The target is prefoldin subunit 1 from Eucestoda, possibly a single domain of it.

Target sequence: MSEKGMDPDIQKAVIELKNKTTQANQQIGFLNAQINALNTQIRRSELVTEQVKELPDGTNTYSSVGRMFIQKSVSEIISDLADQRKECQHNVESLQAKLDYVNKGLQEAQQGLRDLISLKQQKM

Starting nanobody, numbered sequentially along the chain: DVQLVESGGGLVQPGGSLRLSCAASESSFISVYMAWYRQGPGEQRELVAVILIGGITSYADSVKGRFTISRDNAKNMVYLLMSNLRPEDTAVYYCNRGRRPPWGQGTQVTVSS

Predicted structure:
Amino acid sequence: MSEKGMDPDIQKAVIELKNKTTQANQQIGFLNAQINALNTQIRRSELVTEQVKELPDGTNTYSSVGRMFIQKSVSEIISDLADQRKECQHNVESLQAKLDYVNKGLQEAQQGLRDLISLKQQKM
Amino acid sequence: DVQLVESGGGLVQPGGSLRLSCAASESSFISVYMAWYRQGPGEQRELVAVILIGGITSYADSVKGRFTISRDNAKNMVYLLMSNLRPEDTAVYYCNRGRRPPWGQGTQVTVSS
């Protein structure tokens, strides 16, 4: 192997792997931030649900709808919060699947470089 | 995960040619490298050729100058053109990306007179 110029194909493959790794890390960071935000929403929804359950029957409770507030029963608010958590959990699962896909793609690229090096370094 | 289907094998005489095909089930296949492997009776699967997304190729010494790996990203296909086949090339041939299970069924290549 030339020390200075490392095999040109290996050099090119290293650059391509570096670029894919940078893109993957950016995407992983973005996906994790989204998952963290959703998990925070789920936790807050759980806390609000417990607080609303402690309200007396007939308490006037309001929910924001766009630029307005409308009156909703305690049971309606609890149901809305549960629906919100289901939506967030579904979105977390979808984002986790995207994380897995990105990580598997990076592992494949890494294996491709290892295989290329293995073939280039076969002794003659 | 991506399902890979190998085809194009068969019985051929020494000196003959075959073109193996590898079809992938997912459109995102084109972003990943591919390789061909072969496994003779009672032997371990060995790497034959690799092609990376940038078109970089490399070959095992035993097939250099006789085999050519190529890909058609628009069709999600990878090919192995085998020329000047020898009896020792007899094996089941597999395509894969990164040695990742599950492996396909492979395609049998038999070189015999």

All structures and binding effects here are model predictions, and experiments might show something different.

## Candidate 1

Problem: The starting nanobody is the first baseline. What does T57H, in its CDR2, do to binding?

Solution: Predicted binding is essentially unchanged. Threonine only grazes target D9, L116 and K120, and the larger histidine ring does no more. The baseline keeps T57.

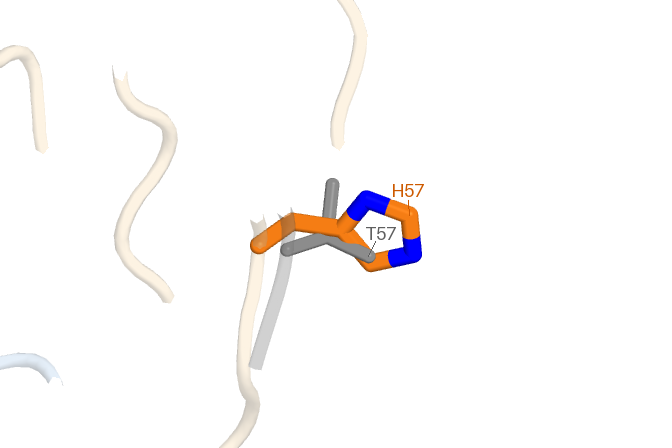
T57H, with the old side chain gray and the new one orange; target residues, blue in close-ups, are too distant to be drawn here. The close-ups each come from a single predicted structure, whose polar contacts are dashed; the text follows the consensus of the predictions, so the two can differ.

## Candidate 2

Problem: How does the binder fare with G54D/S58M, both in CDR2?

Solution: The pair brings a large predicted loss. In the baseline, binder G54 brushes target E16 and binder S58 rests against target L119. The candidate cannot be placed reliably on the target, so no new contacts explain the result. Aspartate might repel E16, or methionine might be too long for its space. Both mutations are dropped.

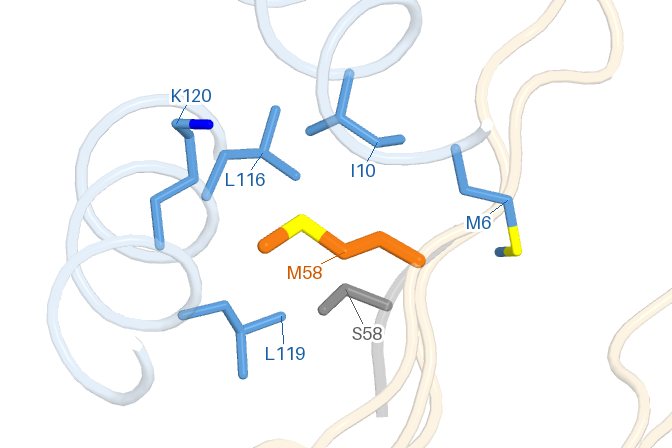
S58M, with target M6, I10, L116, L119 and K120.

## Candidate 3

Problem: S31E/Y33V adds a negative charge to CDR1 and removes an aromatic ring. What follows?

Solution: The prediction stays about level. Binder S31 has no lasting contact, whereas E31 forms a salt bridge with target K20. Binder Y33 lies against target Q111 and G112 and hydrogen-bonds to D115; valine loses that bond and touches E108 and G112, while binder R99 picks up Q111. The new contacts may offset the lost ones, and the baseline stands.

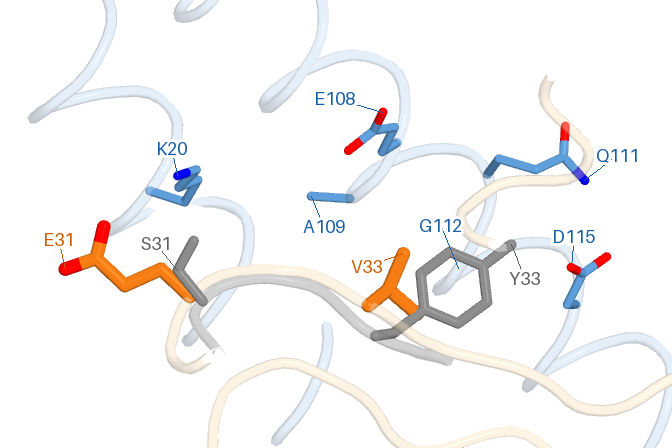
S31E/Y33V, with target K20, E108, A109, Q111, G112 and D115.

## Candidate 4

Problem: What is the effect of R99S, which puts a short, neutral side chain in CDR3?

Solution: It gives a predicted loss. Binder R99 forms a salt bridge with target D115, while serine keeps no stable contact. Since this is the only mutation, arginine's charge and reach probably matter at this acidic spot. R99 stays.

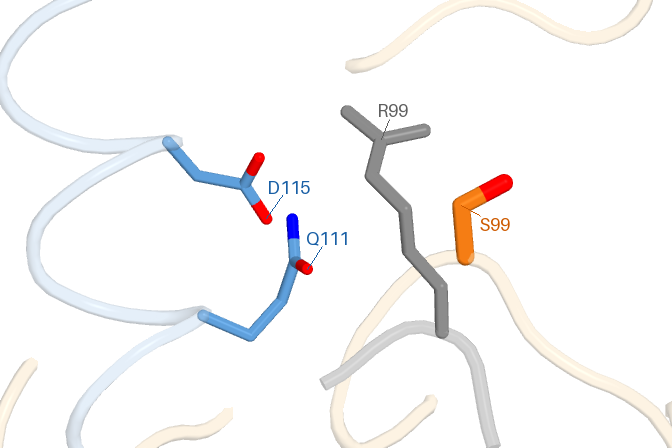
R99S, with target Q111 and D115.

## Candidate 5

Problem: V32L/G98S enlarges one residue in CDR1 and another in CDR3. How does binding respond?

Solution: A loss is predicted. Binder V32 touches target E108, whereas leucine meets K20. Binder G98 only skims target Q111, but serine presses against E108 and Q111, and framework D61 gains a hydrogen bond to target Q122. These contacts do not explain the loss. Glycine may allow a loop shape that serine disfavors, though neither mutation is tested alone. Neither is kept.

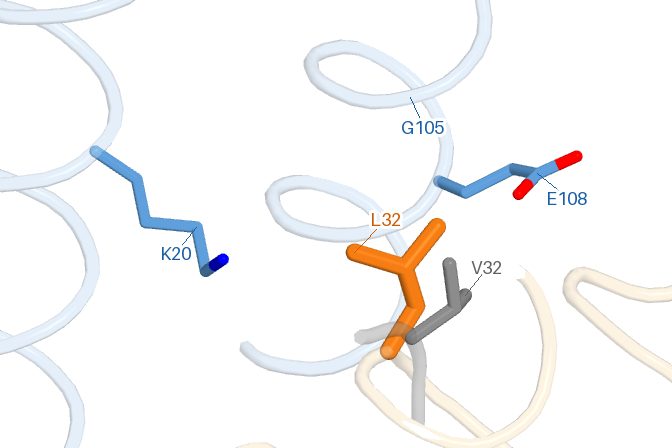
V32L, with target K20, G105 and E108.

## Candidate 6

Problem: What happens with V32F/R100L, an aromatic ring in CDR1 and one less charge in CDR3?

Solution: Little changes in the prediction. Binder position 32 trades target E108 for E16, K20 and A109. Binder L100 touches target E108 without arginine's salt bridge, but also removes a positive charge from beside target K104. Lost attraction and relieved repulsion may roughly cancel. The baseline is retained.

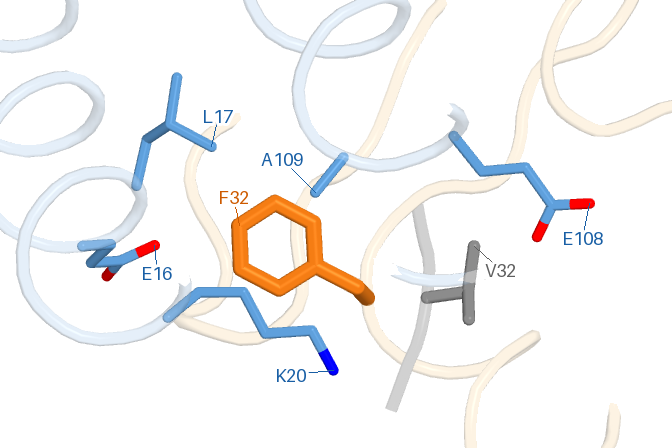
V32F, with target E16, L17, K20, E108 and A109.

## Candidate 7

Problem: L52S replaces a hydrophobic CDR2 residue with a small polar one. What results?

Solution: The result is a predicted gain. Binder L52 lies against target G112 and L116, whereas serine hydrogen-bonds to target E16. Binder Y33 changes partners too, giving up its bond to target D115 for one to the backbone of A13 and settling against A109 and L113. Binder V50 loses contact with target L119.

Serine plausibly helps both by offering a hydroxyl to the glutamate and by making room for the neighboring ring. L52S joins the baseline.

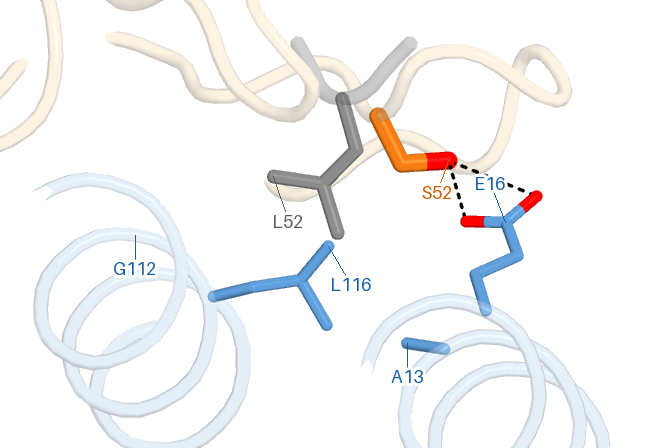
L52S, with target A13, E16, G112 and L116.

## Candidate 8

Problem: With S52 in place, what does the extra methyl group of G54A do in CDR2?

Solution: It makes no appreciable difference to predicted binding. Binder G54 now hydrogen-bonds to target E16 through its backbone, which alanine does as well. The methyl seems tolerated without adding anything, and G54 remains.

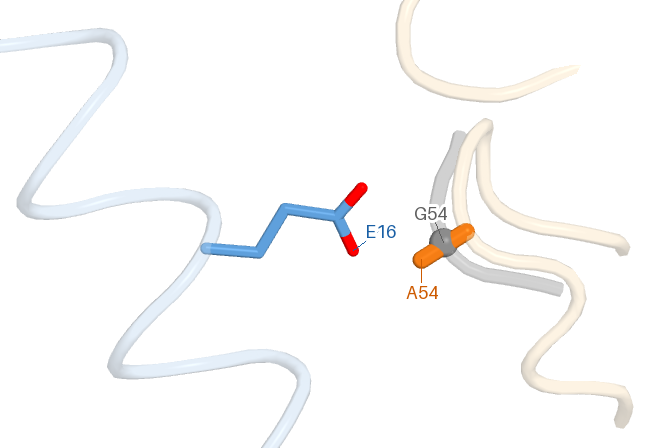
G54A, with target E16.

## Candidate 9

Problem: S52K/G54R places two positive side chains in CDR2. How does it compare with the baseline?

Solution: It shows a predicted loss. Binder K52 replaces serine's hydrogen bond to target E16 with a salt bridge and touches A13, but binder R54 loses the backbone bond to E16 and finds no steady partner. Also gone are the bonds from binder Y33 to target A13 and binder T57 to target K120, and the contact of binder I56 with target K12. The long side chains may unsettle the fit despite their complementary charge. Both are discarded.

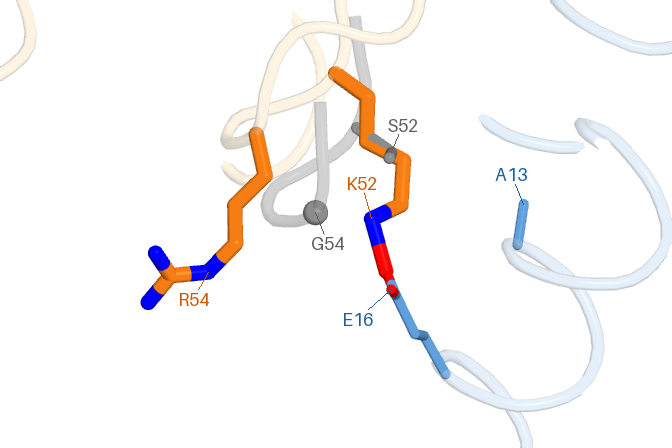
S52K/G54R, with target A13 and E16.

## Candidate 10

Problem: What comes of trimming side chains in CDR1 and CDR3 with V32G/R100S?

Solution: Predicted binding holds about steady. Glycine gives up valine's packing against target K20 and A109. Binder S100 reaches target E108 with a hydrogen bond in place of a salt bridge and avoids the like charge of K104. Elsewhere, binder S28 bonds to target Y101 and binder I53 meets target K20, which may compensate. Neither mutation is carried forward.

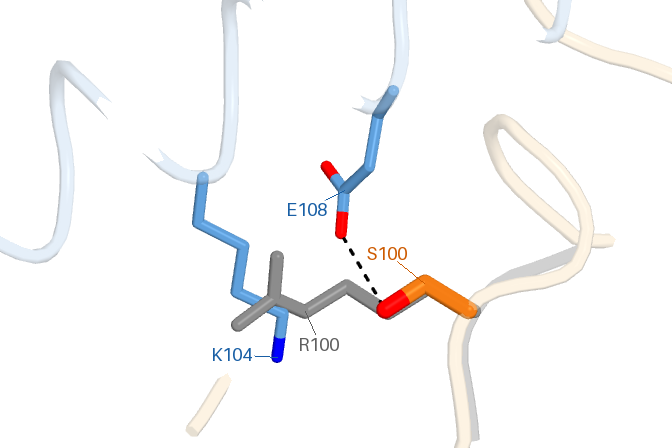
R100S, with target K104 and E108.

## Candidate 11

Problem: How does V32L/T57A, spanning CDR1 and CDR2, affect the design?

Solution: Neither a gain nor a loss is predicted. Binder L32 keeps valine's contacts with target K20 and A109 and adds E16 and L17. Binder position 57 bonds to target K120 through its backbone, so alanine preserves the link. The wider contact brings no evident benefit in this pair, and the baseline stays.

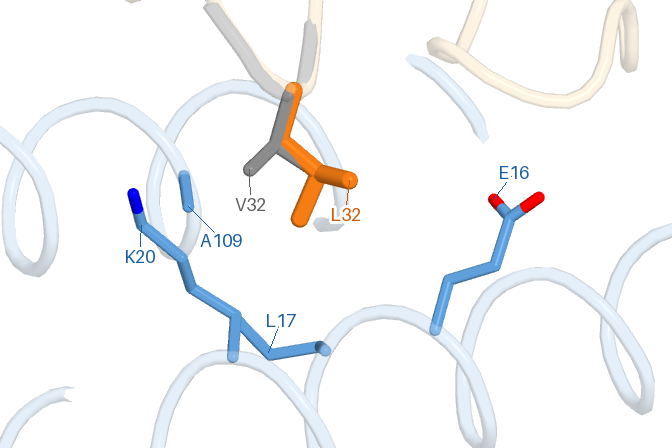
V32L, with target E16, L17, K20 and A109.

## Candidate 12

Problem: V32I/Y59F adds a carbon in CDR1 and removes a hydroxyl in CDR2. What is the outcome?

Solution: The candidate roughly ties the baseline in the prediction. Isoleucine covers target K20 and A109 just as valine does. Binder Y59 only brushes target L119 and Q122, and phenylalanine brushes L119, so the hydroxyl appears to contribute little. Neither mutation is adopted.

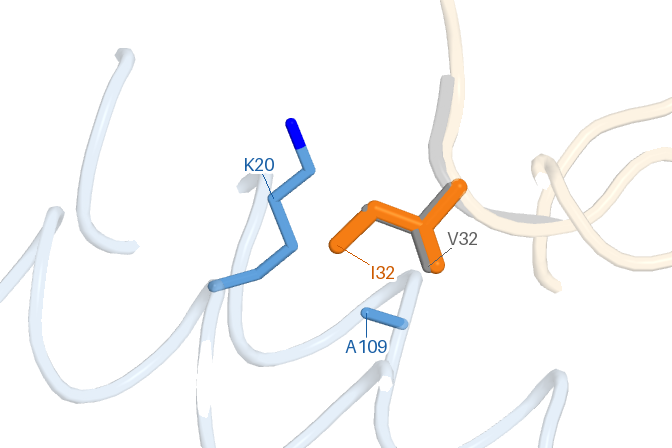
V32I, with target K20 and A109.

## Candidate 13

Problem: What do the adjacent CDR1 mutations V32L/Y33F do together?

Solution: Together they produce a predicted gain. Binder L32 again extends the contact with target K20 and A109 to E16 and L17. Binder F33 loses tyrosine's hydrogen bond to the backbone of target A13 but packs against that residue, retaining A109, G112, L113 and L116.

This largely nonpolar patch plausibly suits a ring without a hydroxyl, which is costly to bury. The level result of V32L/T57A hints that Y33F matters, but it is not tested alone and may need the leucine. Both mutations enter the baseline.

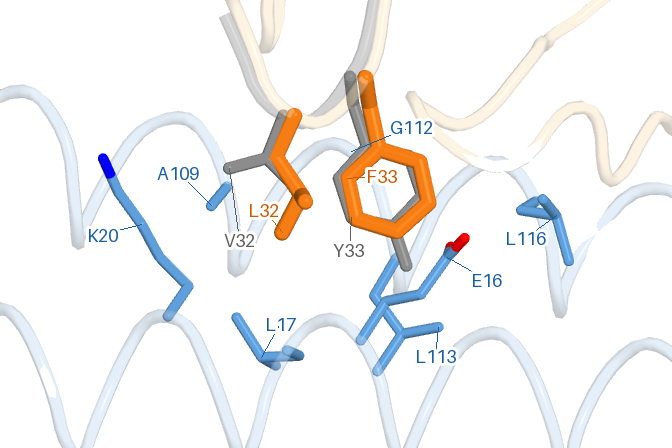
V32L/Y33F, with target E16, L17, K20, A109, G112, L113 and L116.

## Candidate 14

Problem: How does the updated baseline respond to V50R/T57H in CDR2?

Solution: The predicted loss is large. Binder V50 sits against target D115 and L116, and the backbone of binder T57 bonds to target K120, but the candidate has no trustworthy bound arrangement to compare. T57H alone is neutral in the starting design, so suspicion falls on arginine, which may be too bulky here even with an aspartate nearby. Both mutations are rejected.

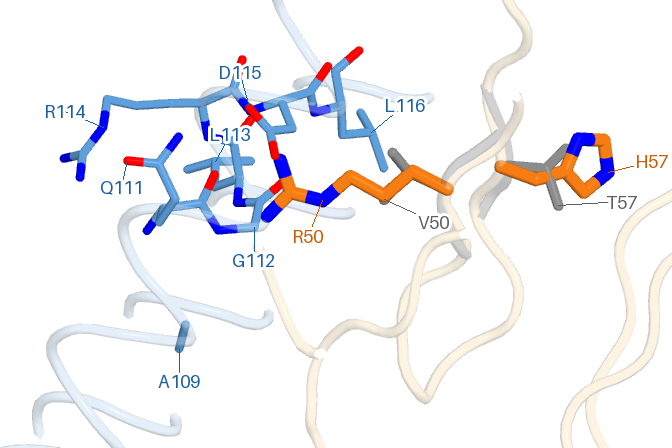
V50R/T57H laid onto the baseline's pose, with target residues including G112, D115 and L116.

## Candidate 15

Problem: Y59V removes an aromatic ring from CDR2. What does that do?

Solution: The prediction hardly moves. Binder Y59 makes only glancing contact with target L119, and valine is similarly marginal against L119 and Q122. As with Y59F, this side chain appears peripheral to the interface. The baseline keeps tyrosine.

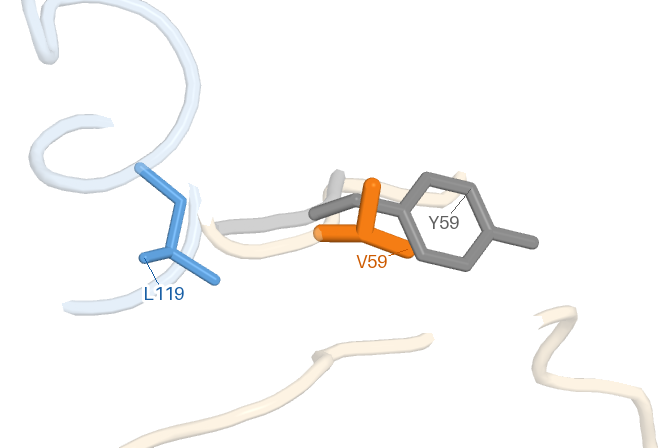
Y59V, with target L119.

## Candidate 16

Problem: What is expected from S52A/R99Y, in CDR2 and CDR3?

Solution: This pair leads to a predicted loss. Alanine cannot make serine's hydrogen bond to target E16. Binder Y99 merely grazes target Q111, where arginine lies along Q111 and forms a salt bridge with D115. Binder R100 also loses its salt bridge to target E108 and leaves K104, while binder R97 comes close to that lysine's like charge. The result agrees with the single mutations at 52 and 99, though their shares cannot be separated. The baseline holds.

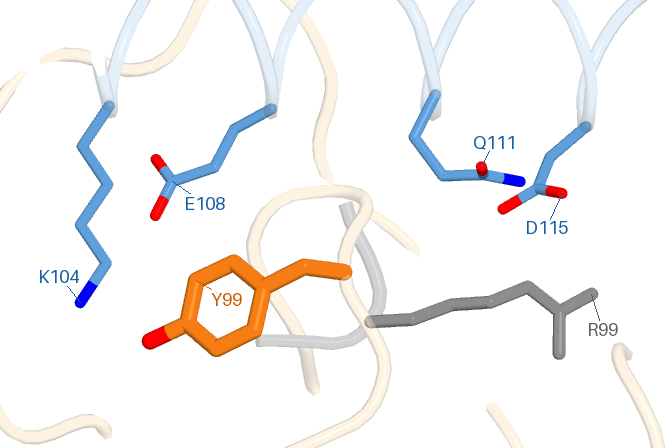
R99Y, with target K104, E108, Q111 and D115.

## Candidate 17

Problem: I53N/R97H puts an amide in CDR2 and a histidine in CDR3. How does the binder fare?

Solution: Its predicted binding is much the same. Either residue at binder position 53 only skims target E16. Binder H97 replaces arginine's packing and salt bridge at target E108 with a hydrogen bond, suggesting that a polar partner can suffice there. Neither mutation is retained.

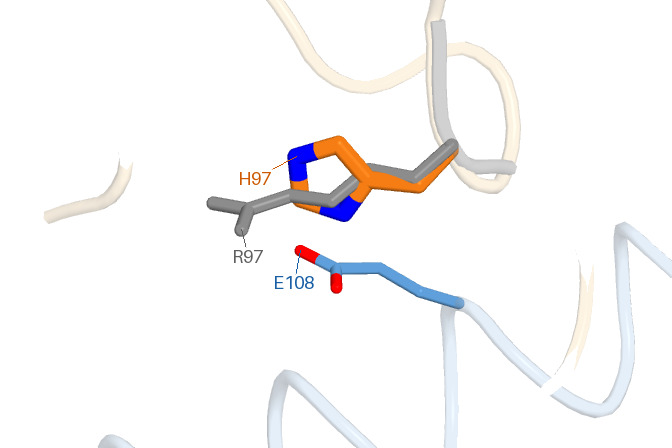
R97H, with target E108.

## Candidate 18

Problem: What follows from the polar replacements L32H/T57Q in CDR1 and CDR2?

Solution: No clear change is predicted. Binder H32 keeps target K20 and A109, exchanging leucine's contacts with E16 and L17 for E108 and a hydrogen bond to the backbone of G105. Binder Q57 preserves the backbone bond to target K120. Binder I53 gains a backbone bond to target E16, and binder R100 leaves target K104. These exchanges seem to balance, so the baseline is unchanged.

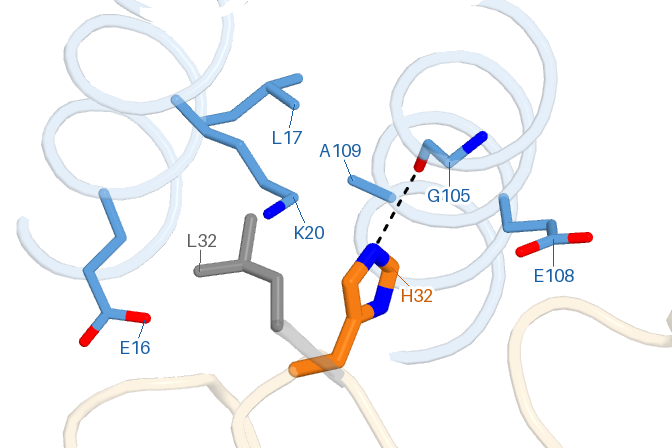
L32H, with target E16, L17, K20, G105, E108 and A109.

## The resulting design

The best design carries V32L/Y33F/L52S, from candidates 7 and 13. It shows a large predicted gain over the start, and its interface is modelled with moderate confidence.

Final sequence: DVQLVESGGGLVQPGGSLRLSCAASESSFISLFMAWYRQGPGEQRELVAVISIGGITSYADSVKGRFTISRDNAKNMVYLLMSNLRPEDTAVYYCNRGRRPPWGQGTQVTVSS

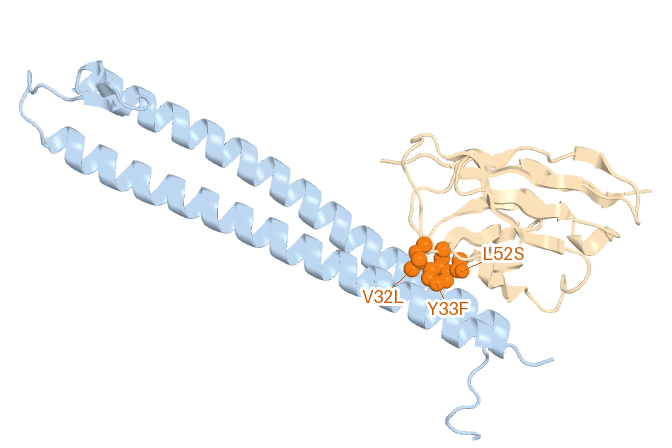
The final complex, with the target pale blue, the binder pale orange and the V32L/Y33F/L52S side chains as orange spheres.

## What this target wants

The predictions favor a nonpolar ring at binder position 33, against the helical surface formed by target A13, A109, G112, L113 and L116, together with a small hydrogen-bonding side chain at binder position 52 for target E16. Leucine accompanies the ring at position 32, although varied residues there appear in neutral candidates.

Arginine is favored at binder position 99, facing target D115. Binder positions 97 and 100, near target E108, seem less dependent on charge. Binder L47, V50, I56 and S58 supply packing around target L116 and L119, while framework Y37 and D61 bond to target D115 and Q122, respectively. Binder positions 54 and 57 work through their backbones: 54 accepts alanine, and 57 accepts several side chains.

The predictions argue against removing R99 or placing a bulky residue at 52. With less certainty, because the mutations come in pairs, they also disfavor charge at 54, long side chains at 50 and 58, and serine in place of G98.